Interviewer: The target is a phosphotyrosine protein phosphatase I domain-containing protein from Bacillaceae.

Target sequence: MDKKNILVVCTGNTCRSPLAEAYLKKYGSEHVNVKSAGVSAAYGHAISNGSKKVLEKEGIELNHASQPLSEELIQWADEVLTMSSTHKQIVEERYPHQNVSTLQEAAGKEGHDIQDPFGGTDEEYEQTAKMIKKAVKDFLRQS

Starting minibinder: QSEEEREREEREFREFMFNIRSLIRLLRAEERRRGGNPNRIRYLIGMILEQIRAYLEKIRERRRQ

Co-folded model of the target and the binder:
Amino acid sequence: MDKKNILVVCTGNTCRSPLAEAYLKKYGSEHVNVKSAGVSAAYGHAISNGSKKVLEKEGIELNHASQPLSEELIQWADEVLTMSSTHKQIVEERYPHQNVSTLQEAAGKEGHDIQDPFGGTDEEYEQTAKMIKKAVKDFLRQS
Amino acid sequence: QSEEEREREEREFREFMFNIRSLIRLLRAEERRRGGNPNRIRYLIGMILEQIRAYLEKIRERRRQ
Repeated sequence: MDKKNILVVCTGNTCRSPLAEAYLKKYGSEHVNVKSAGVSAAYGHAISNGSKKVLEKEGIELNHASQPLSEELIQWADEVLTMSSTHKQIVEERYPHQNVSTLQEAAGKEGHDIQDPFGGTDEEYEQTAKMIKKAVKDFLRQS
Repeated sequence: QSEEEREREEREFREFMFNIRSLIRLLRAEERRRGGNPNRIRYLIGMILEQIRAYLEKIRERRRQ
């Protein structure tokens, strides 16, 4: 049985999408393959310290190196999940006809976008991670 | 100058312009958000400047060859 290929996308691929990747891998390992990218990411940057601290508290390891969104990643993906509606619009403009949703939409929610915690407090990172984790669990339950 | 070089240069310009427009869209979205984070705005501006610097370096390298 083939797993579903999920690509998660944010801006820099260091704060939000690595958290989503980590949670999808942890909670969906039997059902999904996961990669992450950024619409404006460089190659090879580590996960941000704020997101790393959250994952460490939860006992989750992620070997992460940032990467830009590419045609190859889009073609690999069965679904593209973005952290915000602005990211969704960006991806849709570059890659028309791709199956793109925000993570919140795919989780069946009508809530606000997942805010970028960059430059924020540890509390902001924790709040962002909590939103992402809940959305990931809801997404996997509905898949 | 070869057809392949011209096509590559055109592709590089289109990618640069797309990346700049995308970052400007993200910057405007952050500016409109209630309680917009000044550090987030500064970060996005930095990403725009890095895109410009990288593209200018590509132009400079073309002139050296």

All structures and binding changes here are computed predictions, not experimental observations.

How does predicted affinity change with the binder substitution N19K?

Designer: Predicted affinity rises. Asn19, on the binder's first helix, only grazes the target's Val39 and Arg94. Lysine lies against target Ser40 and hydrogen bonds to the backbone of Ala41, probably because its longer side chain can reach that loop. Elsewhere, binder Ser22 gains contact with Val39, and binder Arg25 trades contact with Thr86 for a hydrogen bond to Gln89. N19K is carried forward.

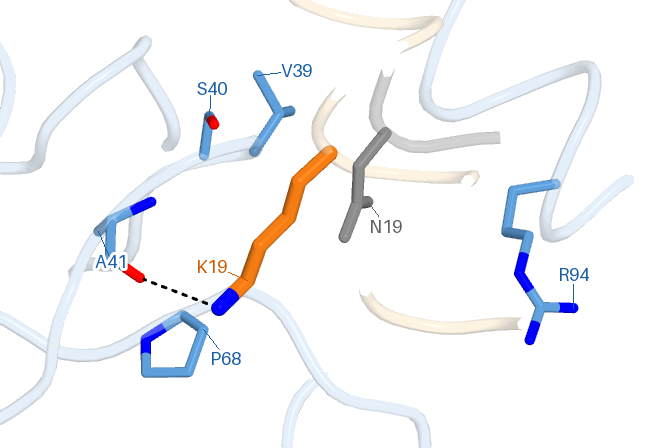
N19K, with the old side chain in gray, the new one in orange, and target residues including Val39, Ser40 and Ala41 in blue. These views use one predicted model apiece and draw its polar contacts as dashes; the discussion ignores those that don't recur across predictions.

Interviewer: Does S22F make this binder stickier to the target?

Designer: No, it is predicted to be far less sticky. The binder's Ser22, on the first helix, fits against target Val39 and Ile90. With phenylalanine, no reliable bound arrangement emerges, which suggests there is too little room for a ring.

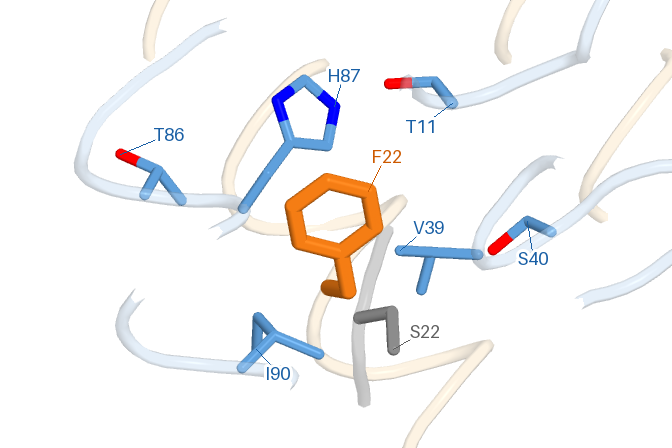
S22F, shown with target residues including Val39, His87 and Ile90.

Interviewer: Would you classify F18I as affinity-enhancing, affinity-reducing or neutral?

Designer: Strongly affinity-reducing, by prediction. Phe18, also on the binder's first helix, rests against target Val39, Ile90 and Arg94. The isoleucine candidate cannot be placed on the target with confidence. Being hydrophobic is apparently not enough, and a side chain that branches near the backbone may be a poor replacement for a flat ring.

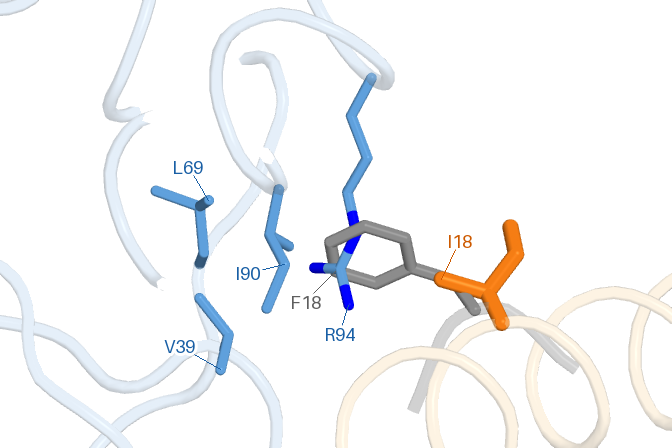
F18I beside target Val39, Leu69, Ile90 and Arg94.

Interviewer: True or false: F18K would outperform the best design so far in binding the target.

Designer: False, it is expected to underperform badly. With lysine replacing the ring, the binder's position becomes uncertain. A positive charge plausibly suits neither the target's nonpolar Val39 and Ile90 nor its positively charged Arg94.

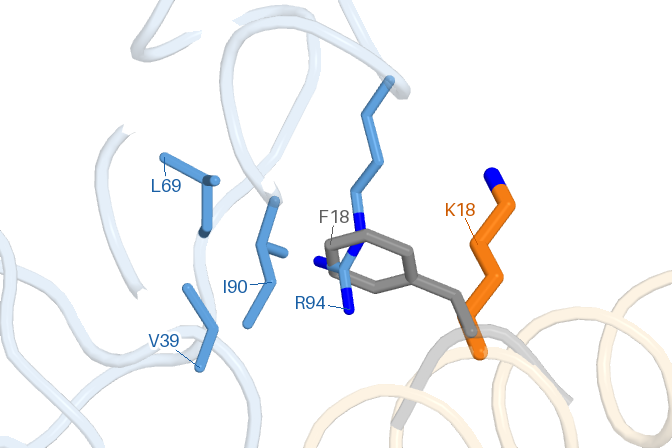
F18K with target Val39, Leu69, Ile90 and Arg94.

Interviewer: Describe the change in predicted affinity from A29G.

Designer: Predicted affinity falls. Ala29, late in the binder's first helix, touches target Thr86, whereas glycine makes no consistent contact. Binder Arg25 regains contact with Thr86, but that does not appear to compensate. The missing methyl group may cost both packing and helix stability.

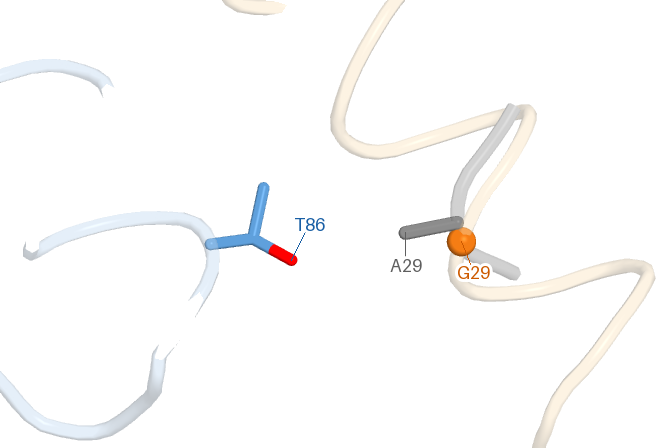
A29G next to target Thr86.

Interviewer: Is the binder stickier with F18Y?

Designer: No, it is modelled as less sticky. Tyrosine still lies against target Ile90 and Arg94, and adds a hydrogen bond to the Ile90 backbone, but it loses Val39. Binder Ser22 also loses Val39, and binder Arg25 loses its bond to Gln89. Accommodating the hydroxyl may shift the helix enough to outweigh the new bond.

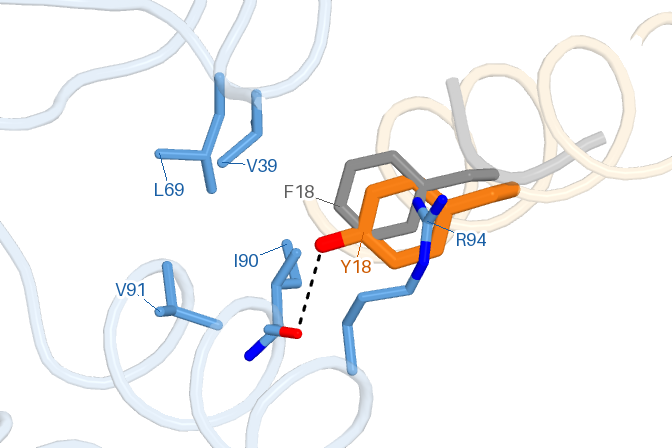
F18Y among target Val39, Leu69, Ile90, Val91 and Arg94.

Interviewer: Is R25G affinity-enhancing, affinity-reducing or neutral?

Designer: Affinity-reducing, in the prediction. From the first helix, binder Arg25 forms a salt bridge with target Glu93, hydrogen bonds to Gln89 and leans on Ile90. Glycine gives all this up and merely brushes target Thr86. Those losses probably explain the drop, perhaps along with a more flexible helix.

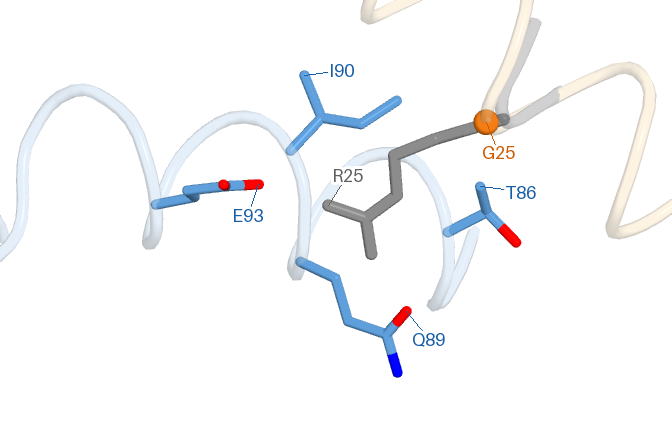
R25G with target Thr86, Gln89, Ile90 and Glu93.

Interviewer: True or false: the S22I candidate would bind better than the best design so far.

Designer: False, its predicted binding is much worse. Where serine tucks against target Val39 and Ile90, isoleucine leaves the complex without a dependable structure. Those neighbours are hydrophobic, yet both isoleucine and phenylalanine fare poorly, so size is the likely limit.

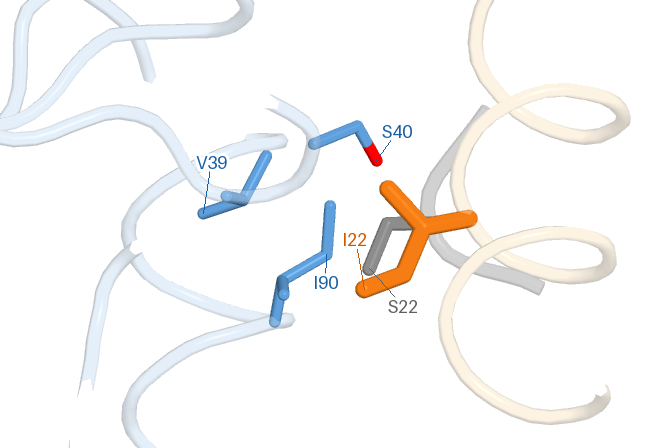
S22I beside target Val39, Ser40 and Ile90.

Interviewer: What happens to predicted affinity with F18D?

Designer: Predicted affinity falls steeply, and no convincing binding mode is left. Aspartate could in principle pair with target Arg94, but it is short and charged, and presumably cannot cover Val39 and Ile90 as phenylalanine does.

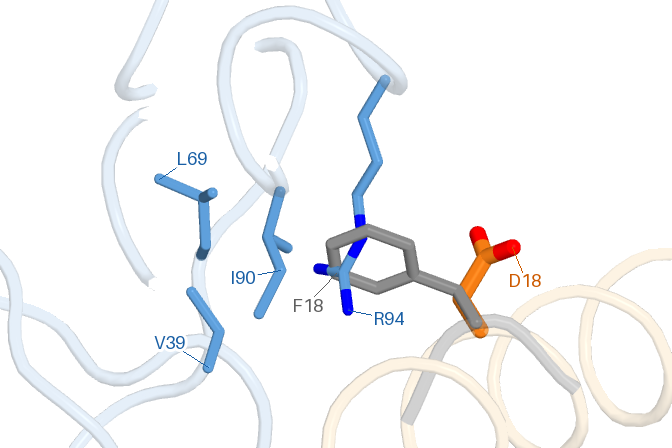
F18D near target Val39, Leu69, Ile90 and Arg94.

Interviewer: Does L26A make the binder stickier?

Designer: No, far less sticky, according to the prediction. Leu26, on the binder's first helix, nestles among target Thr11, Thr86, His87 and Ile90. With alanine, the binder has no well-defined placement. Shortening the side chain probably leaves a gap in the middle of the interface.

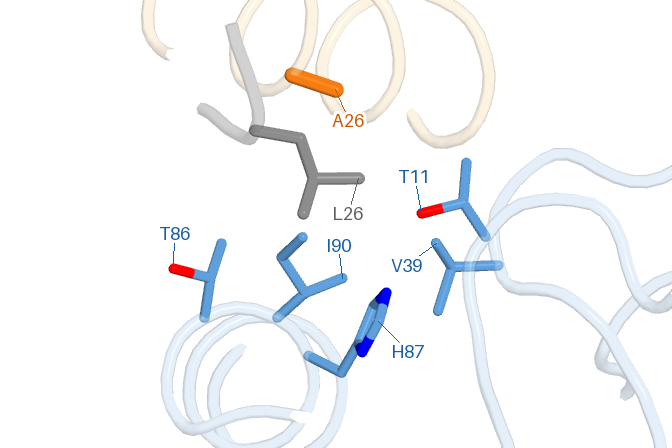
L26A with target residues including Thr11, Thr86, His87 and Ile90.

Interviewer: How would you classify L26Q: affinity-enhancing, affinity-reducing or neutral?

Designer: It is computed to be sharply affinity-reducing. Glutamine is closer to leucine in size, yet it gives no trustworthy complex either. Its polar amide may be costly to bury where leucine meets target Thr11 and Ile90.

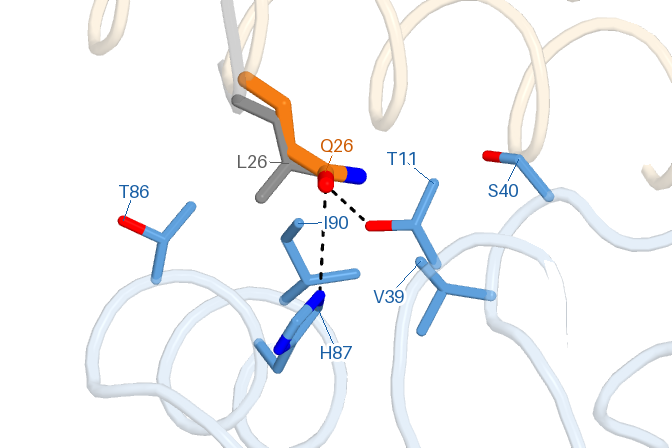
L26Q amid target residues including Thr11, Ser40, His87 and Ile90.

Interviewer: True or false: L26H would beat the best design so far at binding.

Designer: False, it is predicted to fall far short. How this candidate would sit on the target is unresolved, so there are no new contacts to compare. Histidine's rigid, polar ring seems a poor match for the space leucine fills beside target Thr86 and His87.

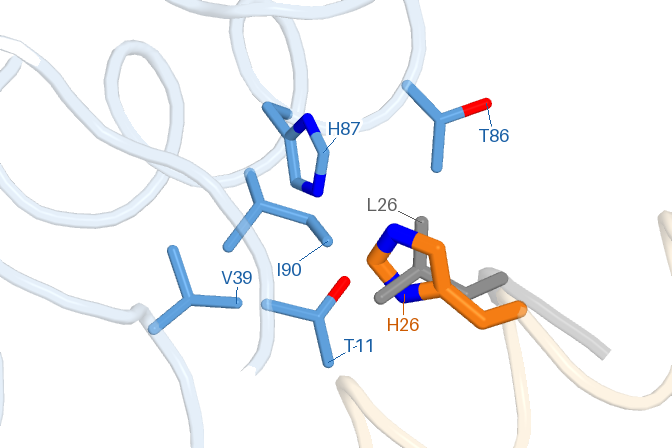
L26H with target Thr11, Val39, Thr86, His87 and Ile90.

Interviewer: Describe what M47R does to predicted affinity.

Designer: Predicted affinity falls. Met47, on the binder's second helix, lies against target Thr11 and Ser40. Arginine exchanges that packing for a hydrogen bond to the Ser40 backbone, while binder Arg25 loses its bond to Gln89 and touches Thr86. Methionine's nonpolar fit appears to be worth more here than the added bond.

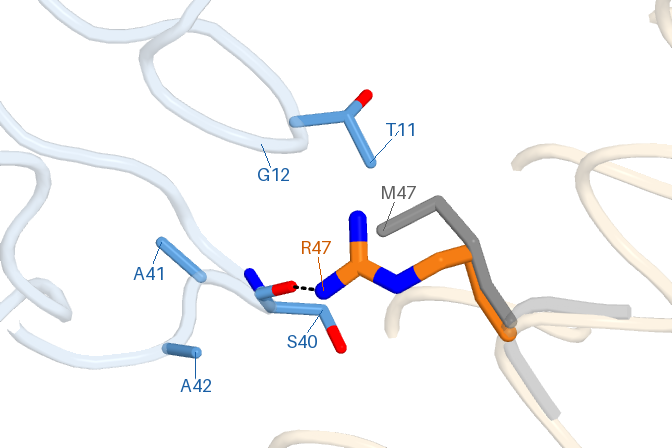
M47R alongside target Thr11, Gly12, Ser40, Ala41 and Ala42.

Interviewer: Does Q51H make it stickier to the target?

Designer: Yes, it is predicted to be stickier. Gln51, a turn beyond Met47 on the binder's second helix, hardly reaches target Ser40. Histidine hydrogen bonds to that residue's backbone, and likely helps because it adds a bond without sacrificing useful packing. Q51H joins N19K in the best design so far.

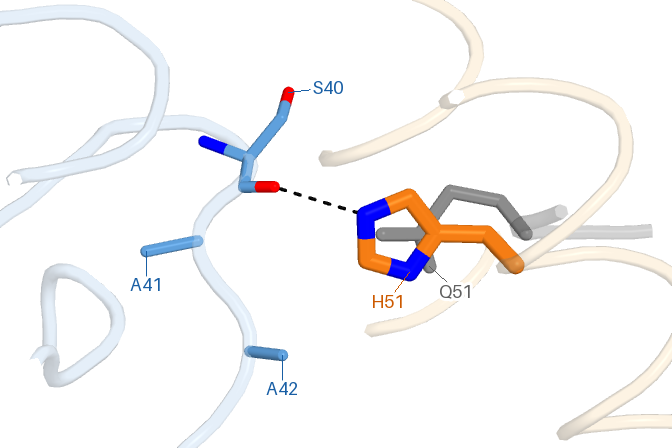
Q51H beside target Ser40, Ala41 and Ala42.

Interviewer: Classify Y43R as affinity-enhancing, affinity-reducing or neutral.

Designer: Affinity-enhancing, as modelled. Tyr43, on the binder's second helix, contacts target Phe118. Arginine keeps that contact, lies against target Asp116 and forms a salt bridge with it, and hydrogen bonds to Thr14. Binder Arg33 and Asn39 also gain packing against target Gln115 and Gly119, respectively. The new charge is close to the target's own Arg16, but the gains seem to outweigh any repulsion. Y43R is kept.

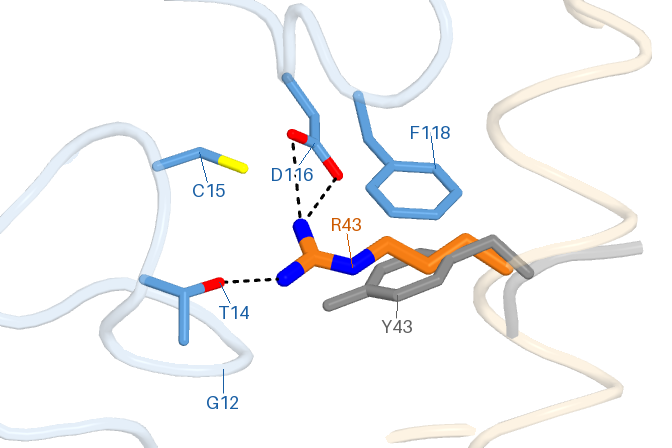
Y43R with target Gly12, Thr14, Cys15, Asp116 and Phe118.

Interviewer: True or false: R43L would outperform the best design so far.

Designer: False, it is expected to bind less well. Leucine retains only the contact with target Phe118, losing Asp116 and Thr14. Binder Arg33 loses its packing against Gln115, and binder Asn39 no longer touches or bonds to Gly119. This supports the idea that arginine's polar interactions matter more than relief from the like charge nearby.

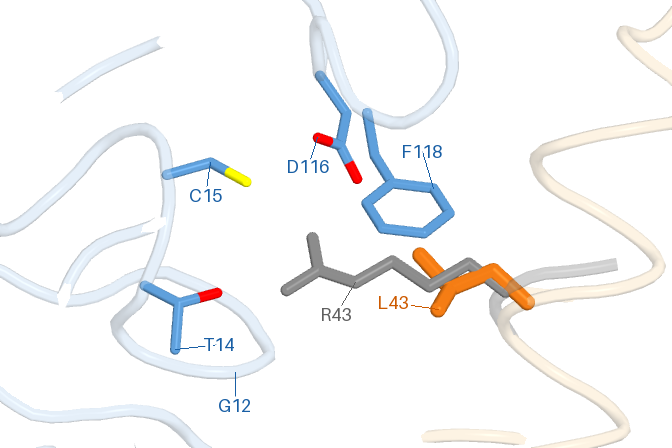
R43L near target Gly12, Thr14, Cys15, Asp116 and Phe118.

Interviewer: How does predicted affinity respond to F18L?

Designer: Predicted affinity falls. Leucine stays against target Arg94 and hydrogen bonds to it through its own backbone, but loses Val39 and Ile90. Binder Ser22 gains a bond to Arg94, while binder Arg25 loses its bond to Gln89. The new bonds apparently cannot replace the ring's broad hydrophobic coverage.

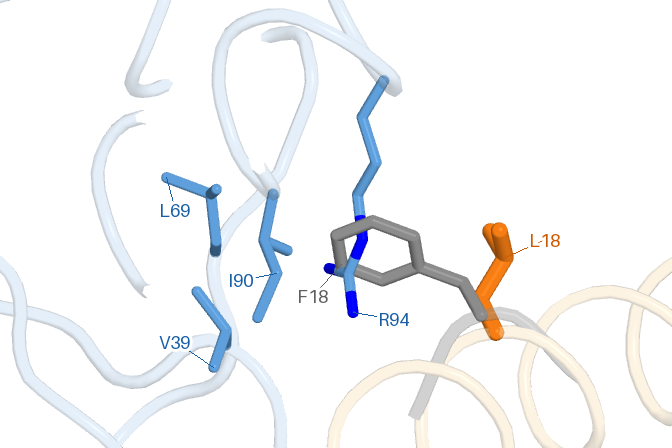
F18L among target Val39, Leu69, Ile90 and Arg94.

Interviewer: Would L26Y make the binder stickier?

Designer: No, it is predicted to be much less sticky. No credible bound structure emerges with tyrosine. Its large, hydroxyl-tipped ring probably does not fit where leucine sits among target Thr11, Thr86, His87 and Ile90.

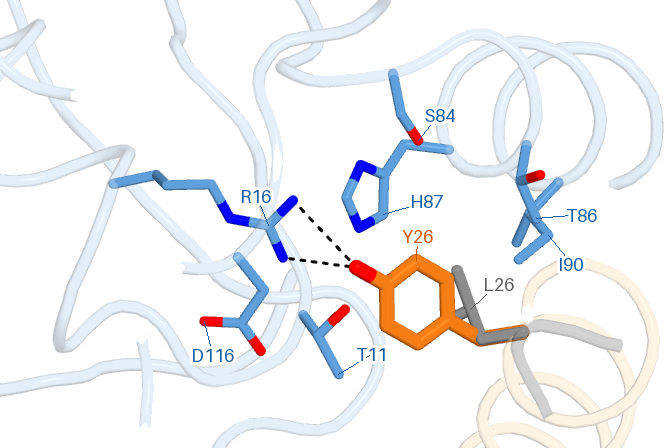
L26Y with target residues including Thr11, Arg16, His87 and Asp116.

Interviewer: Which design is best overall?

Designer: The N19K/Y43R/Q51H candidate. It is predicted to bind far better than the starting design, and its interface is modelled with confidence.

Its sequence: QSEEEREREEREFREFMFKIRSLIRLLRAEERRRGGNPNRIRRLIGMILEHIRAYLEKIRERRRQ

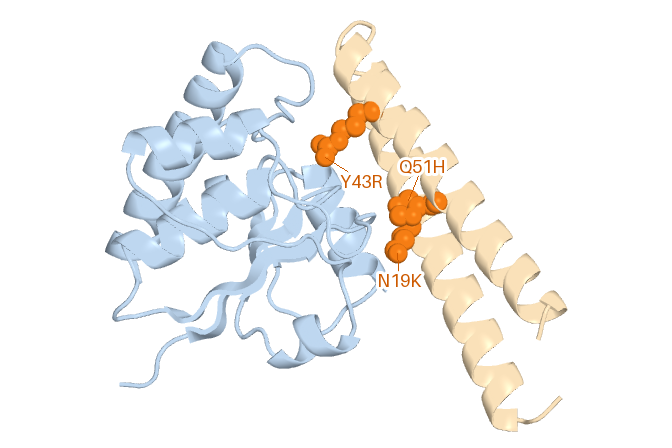
The whole final complex, with the target in pale blue, the binder in pale orange and the N19K/Y43R/Q51H side chains as orange spheres.

Interviewer: What does this target want from a binder?

Designer: The predictions favor a closely fitted core on the binder's first helix: phenylalanine at 18 across target Val39, Ile90 and Arg94, a small serine at 22, and leucine at 26 among target Thr11, Thr86, His87 and Ile90. Beside these, they favor arginine at 25 for target Gln89 and Glu93, alanine at 29 for Thr86, and, on the second helix, methionine at 47 for Thr11 and Ser40.

Around that core, they favor polar side chains that reach the target's loops: lysine at 19 and histidine at 51 for the backbones of Ala41 and Ser40, and arginine at 43 for Asp116 and Thr14 while still touching Phe118.

They argue most strongly against bulk at binder position 22, smaller, polar or aromatic replacements at 26, and isoleucine or a charge at 18. Glycine at 25 or 29 and leucine at 43 are also disfavored. So is giving up packing for a hydrogen bond, as in F18Y, F18L and M47R: the predicted gains come where a substitution adds polar contacts and leaves the core intact.